The target was Csm2, a CRISPR system Cms protein from Negativicutes.

Target sequence: MMLEENKIVDRAQQVMGNLSRKGQMVTTSQIRKFLTAVNTVTEKVNAYKLEKTDEYDTLPVELQAQIKYLKVKLAYQIGRNRSKWGNPVEDFEKEAGLISLIDGIKSSTKEYEKFAHYIEALVAFHKFYGGKD

Starting antibody Fv, with its heavy (HC) and light (LC) chains each numbered sequentially: VH: DVQLQESGPSLVKPSQTLSLTCSVTGDSITRGLLSWIRKFPGNRLEYMGYVNKKGETAYNPSLKSRISITRDTSKNQYYLDLNSVTTEDTATYYCANNDDDYWGQGTLVTVSA VL: DIVLTQSPATLSVTPGNSVSLSCRASQSVFNSLHWYQQKSHESPRLLIKYFTYSESGIPSRFSGSGSGTDFTLSINSVETEDFGMYFCQQTNSDSFTFGGGTKLEIK

The predicted pose of the binder on its target:
Amino acid sequence: MMLEENKIVDRAQQVMGNLSRKGQMVTTSQIRKFLTAVNTVTEKVNAYKLEKTDEYDTLPVELQAQIKYLKVKLAYQIGRNRSKWGNPVEDFEKEAGLISLIDGIKSSTKEYEKFAHYIEALVAFHKFYGGKD
Amino acid sequence: DVQLQESGPSLVKPSQTLSLTCSVTGDSITRGLLSWIRKFPGNRLEYMGYVNKKGETAYNPSLKSRISITRDTSKNQYYLDLNSVTTEDTATYYCANNDDDYWGQGTLVTVSA
Amino acid sequence: DIVLTQSPATLSVTPGNSVSLSCRASQSVFNSLHWYQQKSHESPRLLIKYFTYSESGIPSRFSGSGSGTDFTLSINSVETEDFGMYFCQQTNSDSFTFGGGTKLEIK
Repeated sequence: MMLEENKIVDRAQQVMGNLSRKGQMVTTSQIRKFLTAVNTVTEKVNAYKLEKTDEYDTLPVELQAQIKYLKVKLAYQIGRNRSKWGNPVEDFEKEAGLISLIDGIKSSTKEYEKFAHYIEALVAFHKFYGGKD
Repeated sequence: DVQLQESGPSLVKPSQTLSLTCSVTGDSITRGLLSWIRKFPGNRLEYMGYVNKKGETAYNPSLKSRISITRDTSKNQYYLDLNSVTTEDTATYYCANNDDDYWGQGTLVTVSA
Repeated sequence: DIVLTQSPATLSVTPGNSVSLSCRASQSVFNSLHWYQQKSHESPRLLIKYFTYSESGIPSRFSGSGSGTDFTLSINSVETEDFGMYFCQQTNSDSFTFGGGTKLEIK
């Protein structure tokens, strides 16, 4: 699954609006470790880009592995937030399509950057719809 | 468990308003939307619209001038009104909460002179 | 308005064989594509949410795949209880829409 650059913001707004309308909004604390891991990978991708000249929209294997590991961080948060009342982290993941998007990045620097912008937009609209810490 | 049941007339004349009630019994729906969906002869489904627990609605644009979805939380009932019906509105009407896959049995409404 | 085109309209299959049902969207629906089954005289039943996630209690022979505009429901080793209508639905906007359906029937 891949994001269209001109639809990233609209999609993020729709995701958080949907969760809000359904009465199942995730909290920041429930996804904080995942968000921190994304920020760390983003910093490494930015450093890699400054090191390269122009021909590679291809991430090194080490960064590809760290991107895949974001799924592990997300799966952990899903697992620890399961209850008989539901699973807000799972609802967030499914609505936002995060696992499928992570899988779609593969080796592409550009796809990772779109993913990072999407995460930033999701965080912004989480606050816009009154999401809690 | 939650149960949904549609009720209302089975026959409506053209130009009248079709009015249906969805009664919800059992445990409360904890999240999601209450939707109205209809199935035409020939097995085509059409999503008509929804109402959420805050009373906010969204409607299929093709029906927006004719449809109203409302609720009475004290009775745990949801209502569909479809104005100015024609024979093309003949269908089986369902209420549903799709997030938890709760559906009513459906009620056939025939629009005929 | 997002149009979902399902193909084929009718699919005849001998029990035990595998089939694939197609749903094509007129524009990207991202991950917001869902699959329903409706058997004769029953209400629709949700099989797959968000193109690939099976609902609780759905047999493992059902699976979903695809992305964006092209989605597939696969049924491995069709059983006699699987015959009926299959619909895709998108929820990528407030104007939810259904595809026209595929009838799965015994050959």

Every structure and binding outcome here was predicted by computer rather than measured.

## Round 1

We began with HC D99N + LC Y50R. HC Asp99 had no stable partner, while LC Tyr50 lay against target Lys94 and Glu95, hydrogen bonding to the latter. Carrying these substitutions, the predicted complex appeared far less stable than the start. The antibody could not be placed reliably, so there were no contacts to explain why.

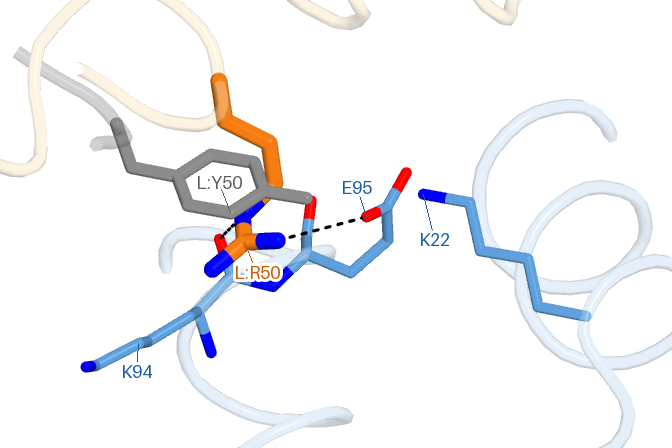
LC Y50R near target Lys22, Lys94 and Glu95, with the old side chain gray, the new one orange and target residues blue. In every panel, a dashed line is a polar contact in that particular model; some don't hold up in repeat predictions, and the text doesn't count them.

## Round 2

Next came LC T91S + S93F + F96Y. Of the old residues, only LC Ser93 reached the target, grazing Gln14. This variant was predicted to bind about as tightly as the start, which we kept. LC Phe93 leaned on target Gln14 and its backbone bonded to Asn18, but HC Arg31 lost its salt bridge to target Asp91. Gains and losses may have cancelled.

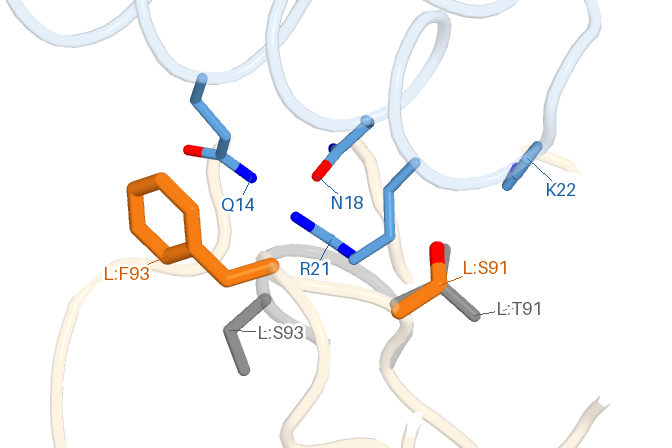
LC S93F + T91S near target Gln14, Asn18, Arg21 and Lys22, with the old binder laid onto the new pose.

## Round 3

HC R31Y + LC F30W replaced the arginine paired with target Asp91 and a phenylalanine touching target Met1, Leu3, Arg11 and Leu101. The binder bearing them was predicted to stick better, and became the best design so far.

HC Tyr31 spread across target Gln24, Trp85, Gly86, Pro88 and Asp91, hydrogen bonding to that aspartate. LC Trp30 rested only on target Arg11. The tyrosine's broad contact plausibly outweighed an exposed salt bridge, though neither substitution was tested alone.

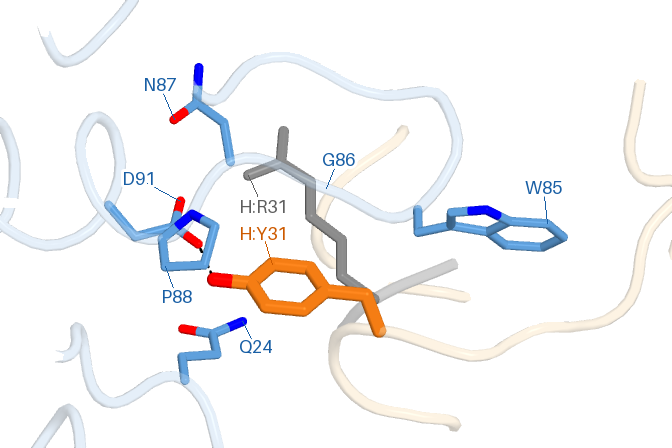
HC R31Y near target Gln24, Trp85, Gly86, Pro88 and Asp91, with the old binder laid onto the new pose.

## Round 4

LC D94E + F96W changed residues resting on target Arg21 and Lys22, respectively. Predicted binding went up, and both were carried forward. LC Glu94 formed a salt bridge with target Arg21, LC Trp96 stayed against target Lys22, and HC Tyr50 now met both. A longer acid and a broader ring may together have fitted these long, basic side chains better.

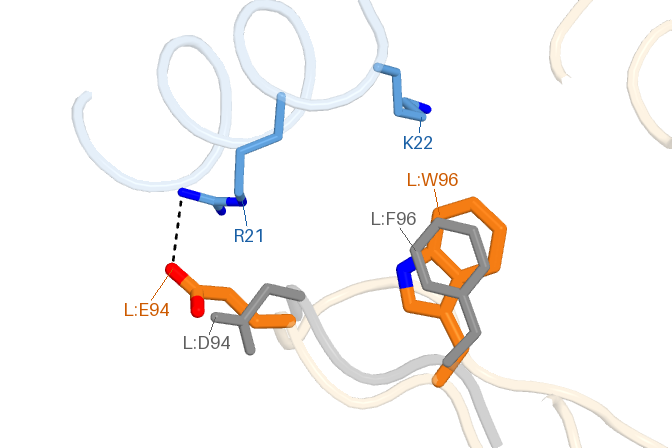
LC D94E + F96W beside target Arg21 and Lys22.

## Round 5

HC Y31W + LC Y50A altered the tyrosine on target Trp85 and the one on target Lys94 and Glu95. The change hurt predicted binding badly. HC Trp31 still met target Trp85, but LC Ala50 lost target Glu95, and HC Tyr50 and LC Asn92 lost hydrogen bonds. Removing the LC ring seemed the likelier cause.

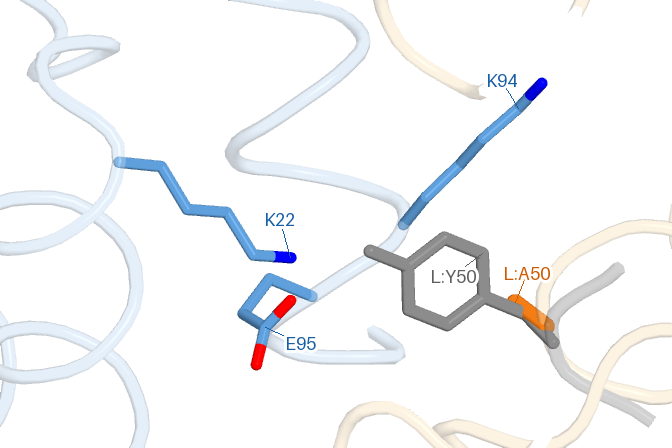
LC Y50A near target Lys22, Lys94 and Glu95.

## Round 6

Then came LC W30D + N31P. The tryptophan lay along target Lys7 and Arg11; the asparagine touched target Met1 and hydrogen bonded to Arg11 and the Lys94 backbone. In simulations, the variant bound far less favorably than the best design so far. LC Asp30 only brushed the target, and LC Pro31 sat against target Glu95 without the old bonds. Proline cannot replace an amide's hydrogen bonding, and an acid apparently did not make up for the ring.

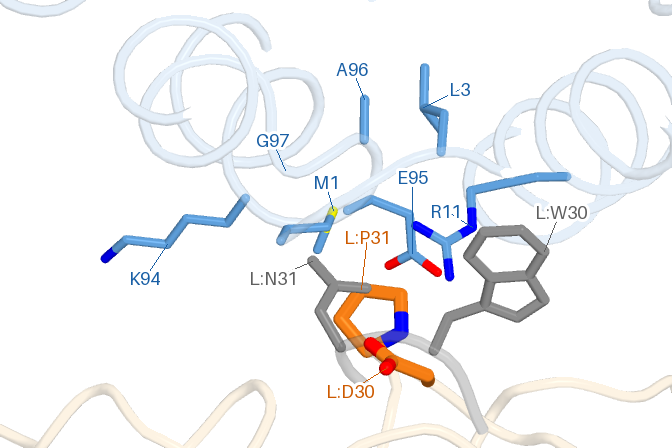
LC W30D + N31P near target Met1, Arg11, Lys94 and Glu95.

## Round 7

This round combined HC Y50F + LC Y50W + LC S93R. HC Tyr50 touched target Arg21 and Lys22 and bonded to the Arg21 backbone, LC Tyr50 held target Lys94 and Glu95, and LC Ser93 grazed target Gln14. With these substitutions, the modelled complex appeared more stable, giving a new best design so far.

Both new rings kept their neighbors without the tyrosines' hydrogen bonds, while LC Arg93 lay against target Gln14 and bonded to it. Ring surface therefore seemed to matter more than the hydroxyls, though the gain belonged to the set.

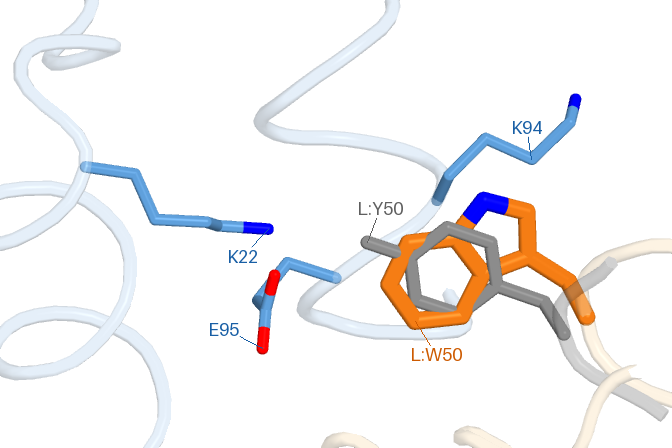
LC Y50W near target Lys22, Lys94 and Glu95.

## Round 8

LC Y53M + R93H replaced a tyrosine on target Lys94 and the arginine bonded to target Gln14. This binder was predicted to bind more loosely than the best design so far. LC Met53 kept the lysine contact, but LC His93 hardly reached the glutamine. The shorter side chain's missing hydrogen bond was a plausible cost.

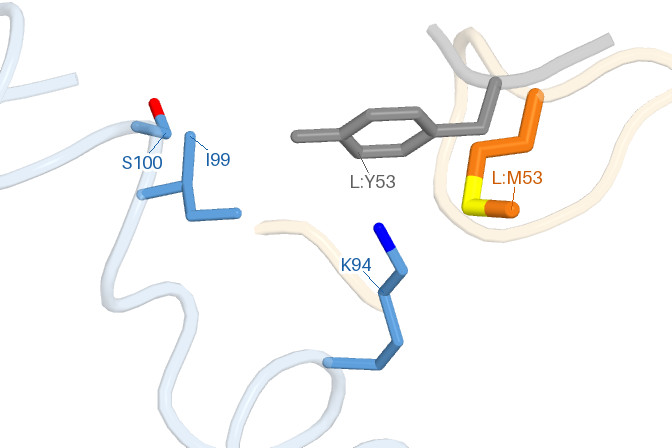
LC Y53M near target Lys94, Ile99 and Ser100.

## Round 9

Next was HC L33E + HC N52E + LC T91H. The leucine touched target Lys22, the asparagine met target Lys22 and Gly23 and bonded to the Arg21 backbone, and the threonine skimmed target Asn18 and Glu95. The variant was predicted to stick far worse than the best design so far. No trustworthy structure emerged to show why, but adding acids near basic residues was evidently no guarantee.

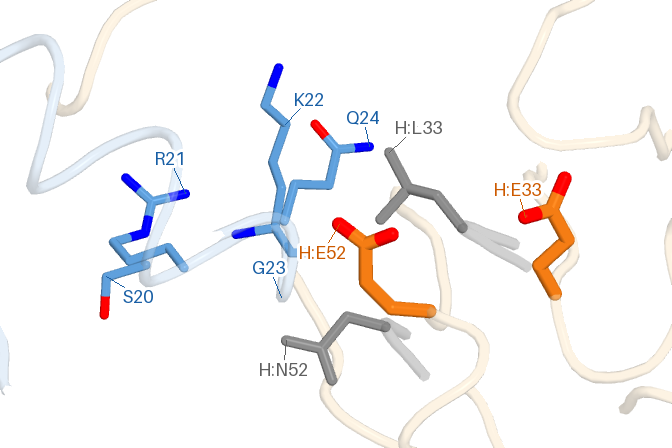
HC L33E + N52E near target Ser20 through Gln24, with the variant laid onto the earlier design's pose.

## Round 10

HC E56W + LC W50Q changed a glutamate just reaching target Ser20 and the tryptophan over target Lys94 and Glu95. Computed binding fell sharply against the best design so far. HC Trp56 remained peripheral, while LC Gln50 lost target Glu95, as alanine had. That again suggested a need for a ring at LC 50.

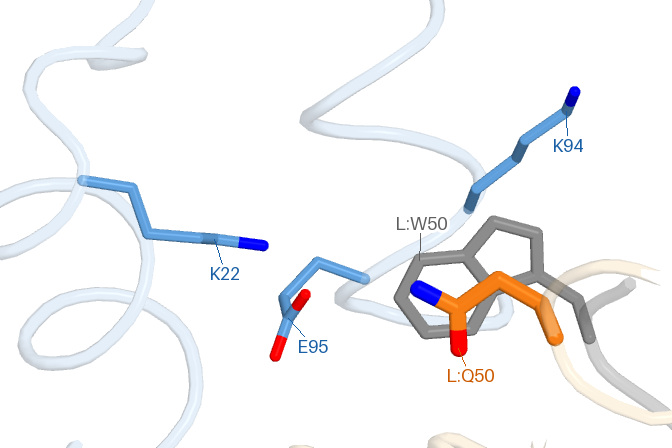
LC W50Q near target Lys22, Lys94 and Glu95.

## Round 11

HC E56Y + LC E94D replaced the glutamate near target Ser20 and the one paired with target Arg21. The change was predicted to hurt binding greatly. HC Tyr56 found no lasting partner and HC Asn52 left target Gly23, yet LC Asp94 kept the salt bridge. These contacts did not explain so large a drop.

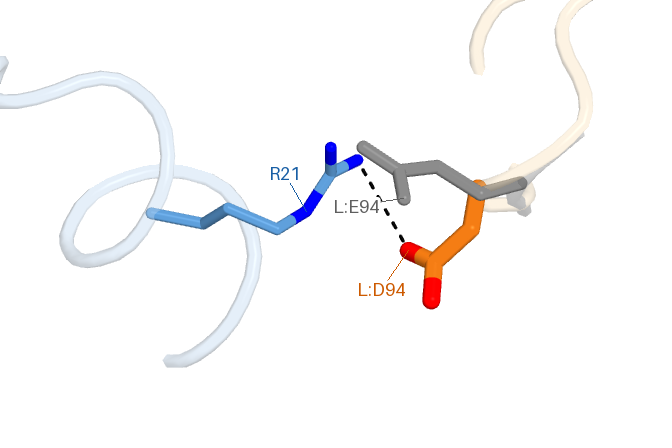
LC E94D beside target Arg21.

## Round 12

HC Y31D + F50L exchanged the tyrosine bonded to target Trp85 and the phenylalanine against target Arg21 and Lys22. In simulations, this variant bound much less favorably than the best design so far. HC Asp31 only grazed target Trp85, and HC Leu50 skimmed target Arg21 and lost Lys22. Both smaller side chains probably covered too little surface.

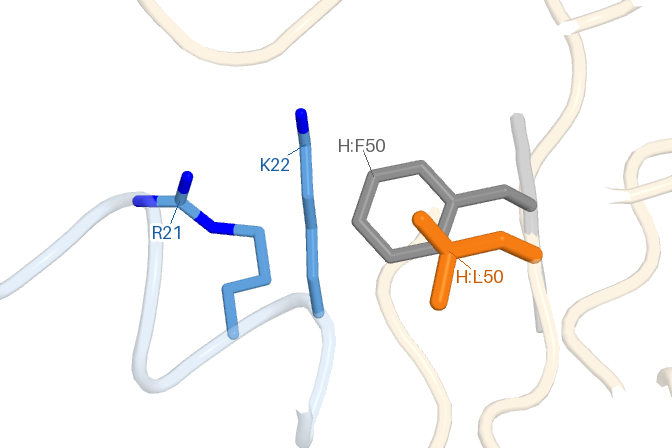
HC F50L beside target Arg21 and Lys22.

## Round 13

HC F50L + LC E94T altered that same phenylalanine and the glutamate bridging to target Arg21. Carrying the pair, the predicted complex appeared far less stable than the best design so far. Each new residue made only glancing contact with the arginine. HC Ala58 now touched it, but apparently could not replace a ring and a salt bridge.

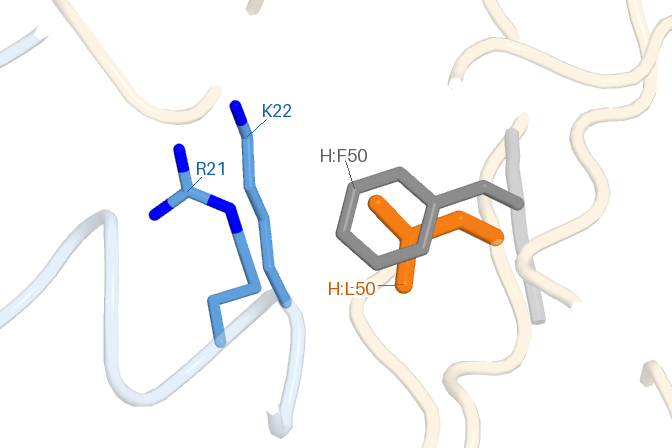
HC F50L with target Arg21 and Lys22.

## Round 14

Then came HC F50W + HC K53T + LC Y53R. The phenylalanine touched target Arg21 and Lys22, the lysine brushed target Gly23, and the tyrosine rested on target Lys94. The binder was predicted to hold far more loosely than the best design so far. Yet HC Trp50 kept its partners, and LC Arg53 added a salt bridge to target Glu93. HC Thr53 and HC Asn52 no longer met target Gly23, which hardly accounted for the result.

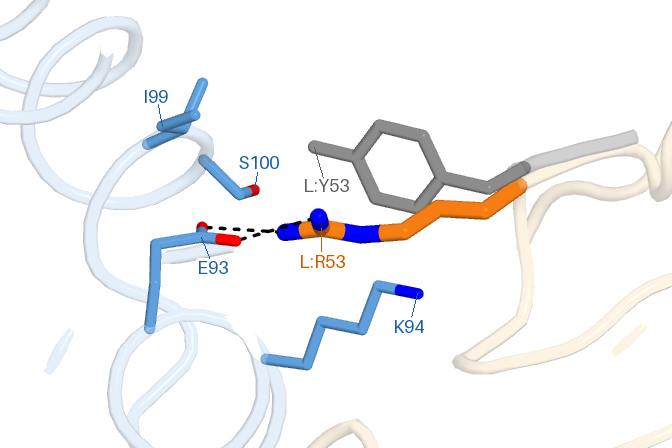
LC Y53R near target Glu93, Lys94, Ile99 and Ser100.

## Round 15

HC L33N + LC R93Y replaced the leucine on target Lys22 and the arginine on target Gln14. The binder bearing them was expected to stick worse than the best design so far. HC Asn33 traded packing for a bond to the target Lys22 backbone, and LC Trp96 lost that lysine. LC Tyr93 touched target Gln14 without bonding. Either loss could have contributed.

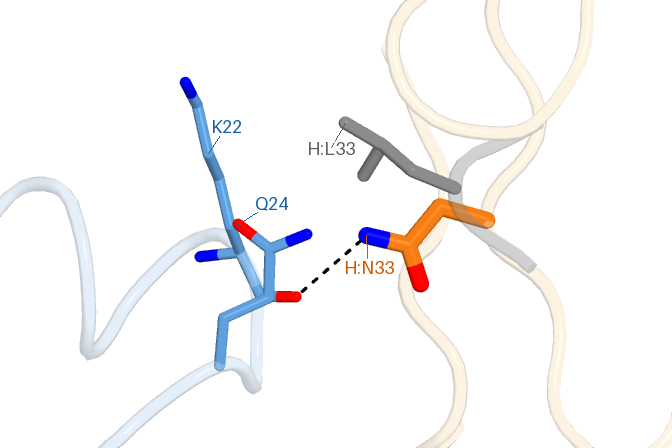
HC L33N near target Lys22 and Gln24.

## Round 16

HC Y31D + HC L33I + LC F51L changed residues touching target Trp85, Lys22 and Met1, respectively. Predicted binding was far down against the best design so far. HC Asp31 stayed on target Trp85 without the hydrogen bond, HC Ile33 kept its contact, and LC Leu51 scarcely reached target Met1. Lost aromatic surface, and perhaps an acid near target Asp91, could have been responsible.

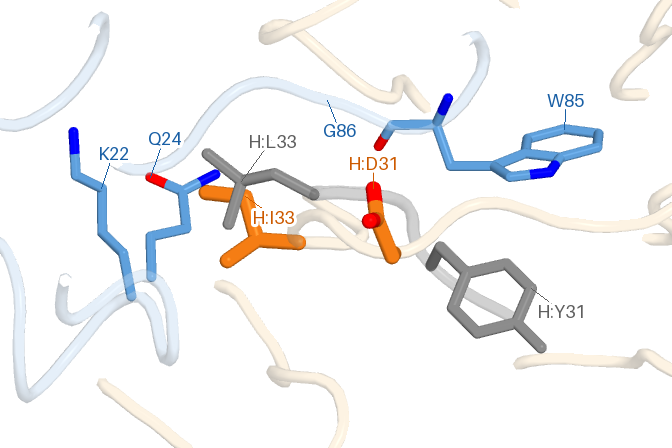
HC Y31D + L33I near target Lys22, Gln24, Trp85 and Gly86.

## Round 17

HC L33F + LC R93G again changed the residues on target Lys22 and Gln14. The change hurt predicted binding. HC Phe33 added contact with target Gln24, but HC Asn52 came away from target Lys22 and Gly23, and LC Gly93 made no bond to target Gln14. The larger ring may have displaced its neighbor, while glycine had no side chain to offer.

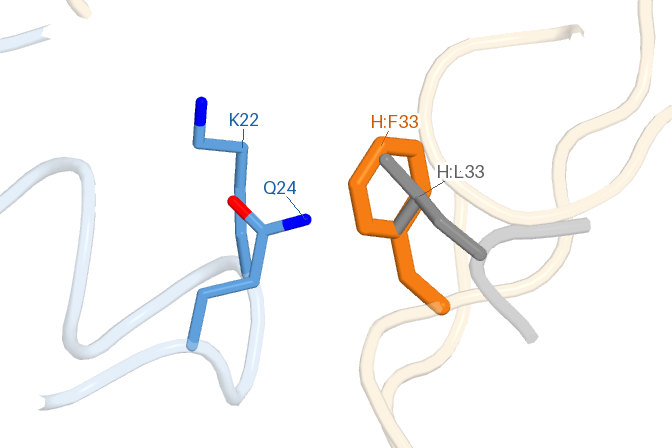
HC L33F near target Lys22 and Gln24.

## What the predictions favored

The best design overall came from round 7 and was predicted to bind far better than the start, with a confidently modelled interface. It carried HC R31Y + Y50F and LC F30W + Y50W + S93R + D94E + F96W.

Final sequence: VH: DVQLQESGPSLVKPSQTLSLTCSVTGDSITYGLLSWIRKFPGNRLEYMGFVNKKGETAYNPSLKSRISITRDTSKNQYYLDLNSVTTEDTATYYCANNDDDYWGQGTLVTVSA VL: DIVLTQSPATLSVTPGNSVSLSCRASQSVWNSLHWYQQKSHESPRLLIKWFTYSESGIPSRFSGSGSGTDFTLSINSVETEDFGMYFCQQTNRESWTFGGGTKLEIK

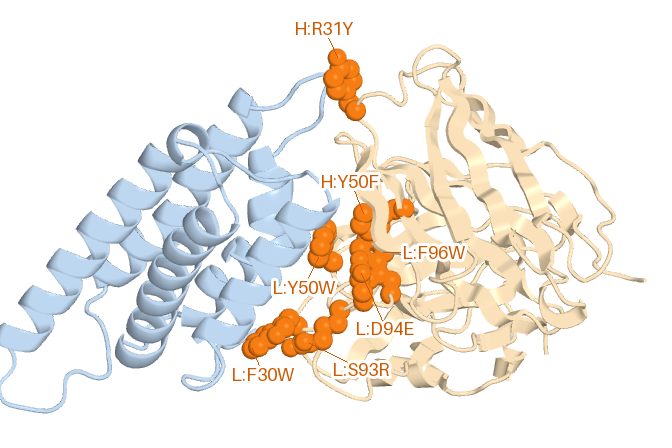
The whole final complex, with the target pale blue, the binder pale orange and side chains that differ from the start as orange spheres.

So what did this target want? Substitutions always came in groups, so each preference was an inference. Above all, the predictions favored aromatic rings against long, charged side chains: LC Trp50 on target Lys94 and Glu95, LC Trp30 on target Lys7 and Arg11, and HC Phe50 on target Arg21 and Lys22. LC Trp96 and the aliphatic HC Leu33 also flanked target Lys22, while HC Tyr31 covered target Trp85.

Around those rings, they favored polar groups with the right reach: LC Glu94 for target Arg21, LC Arg93 for target Gln14, and asparagines at LC 31 and HC 52 for the target's backbone.

They disfavored designs that swapped the key rings for small or polar residues, put acids at HC 31, 33 or 52, placed proline at LC 31, or gave up LC Arg93 or LC Glu94. Extra bulk at the peripheral HC 56 and a new salt bridge to target Glu93 did not rescue the variants that carried them.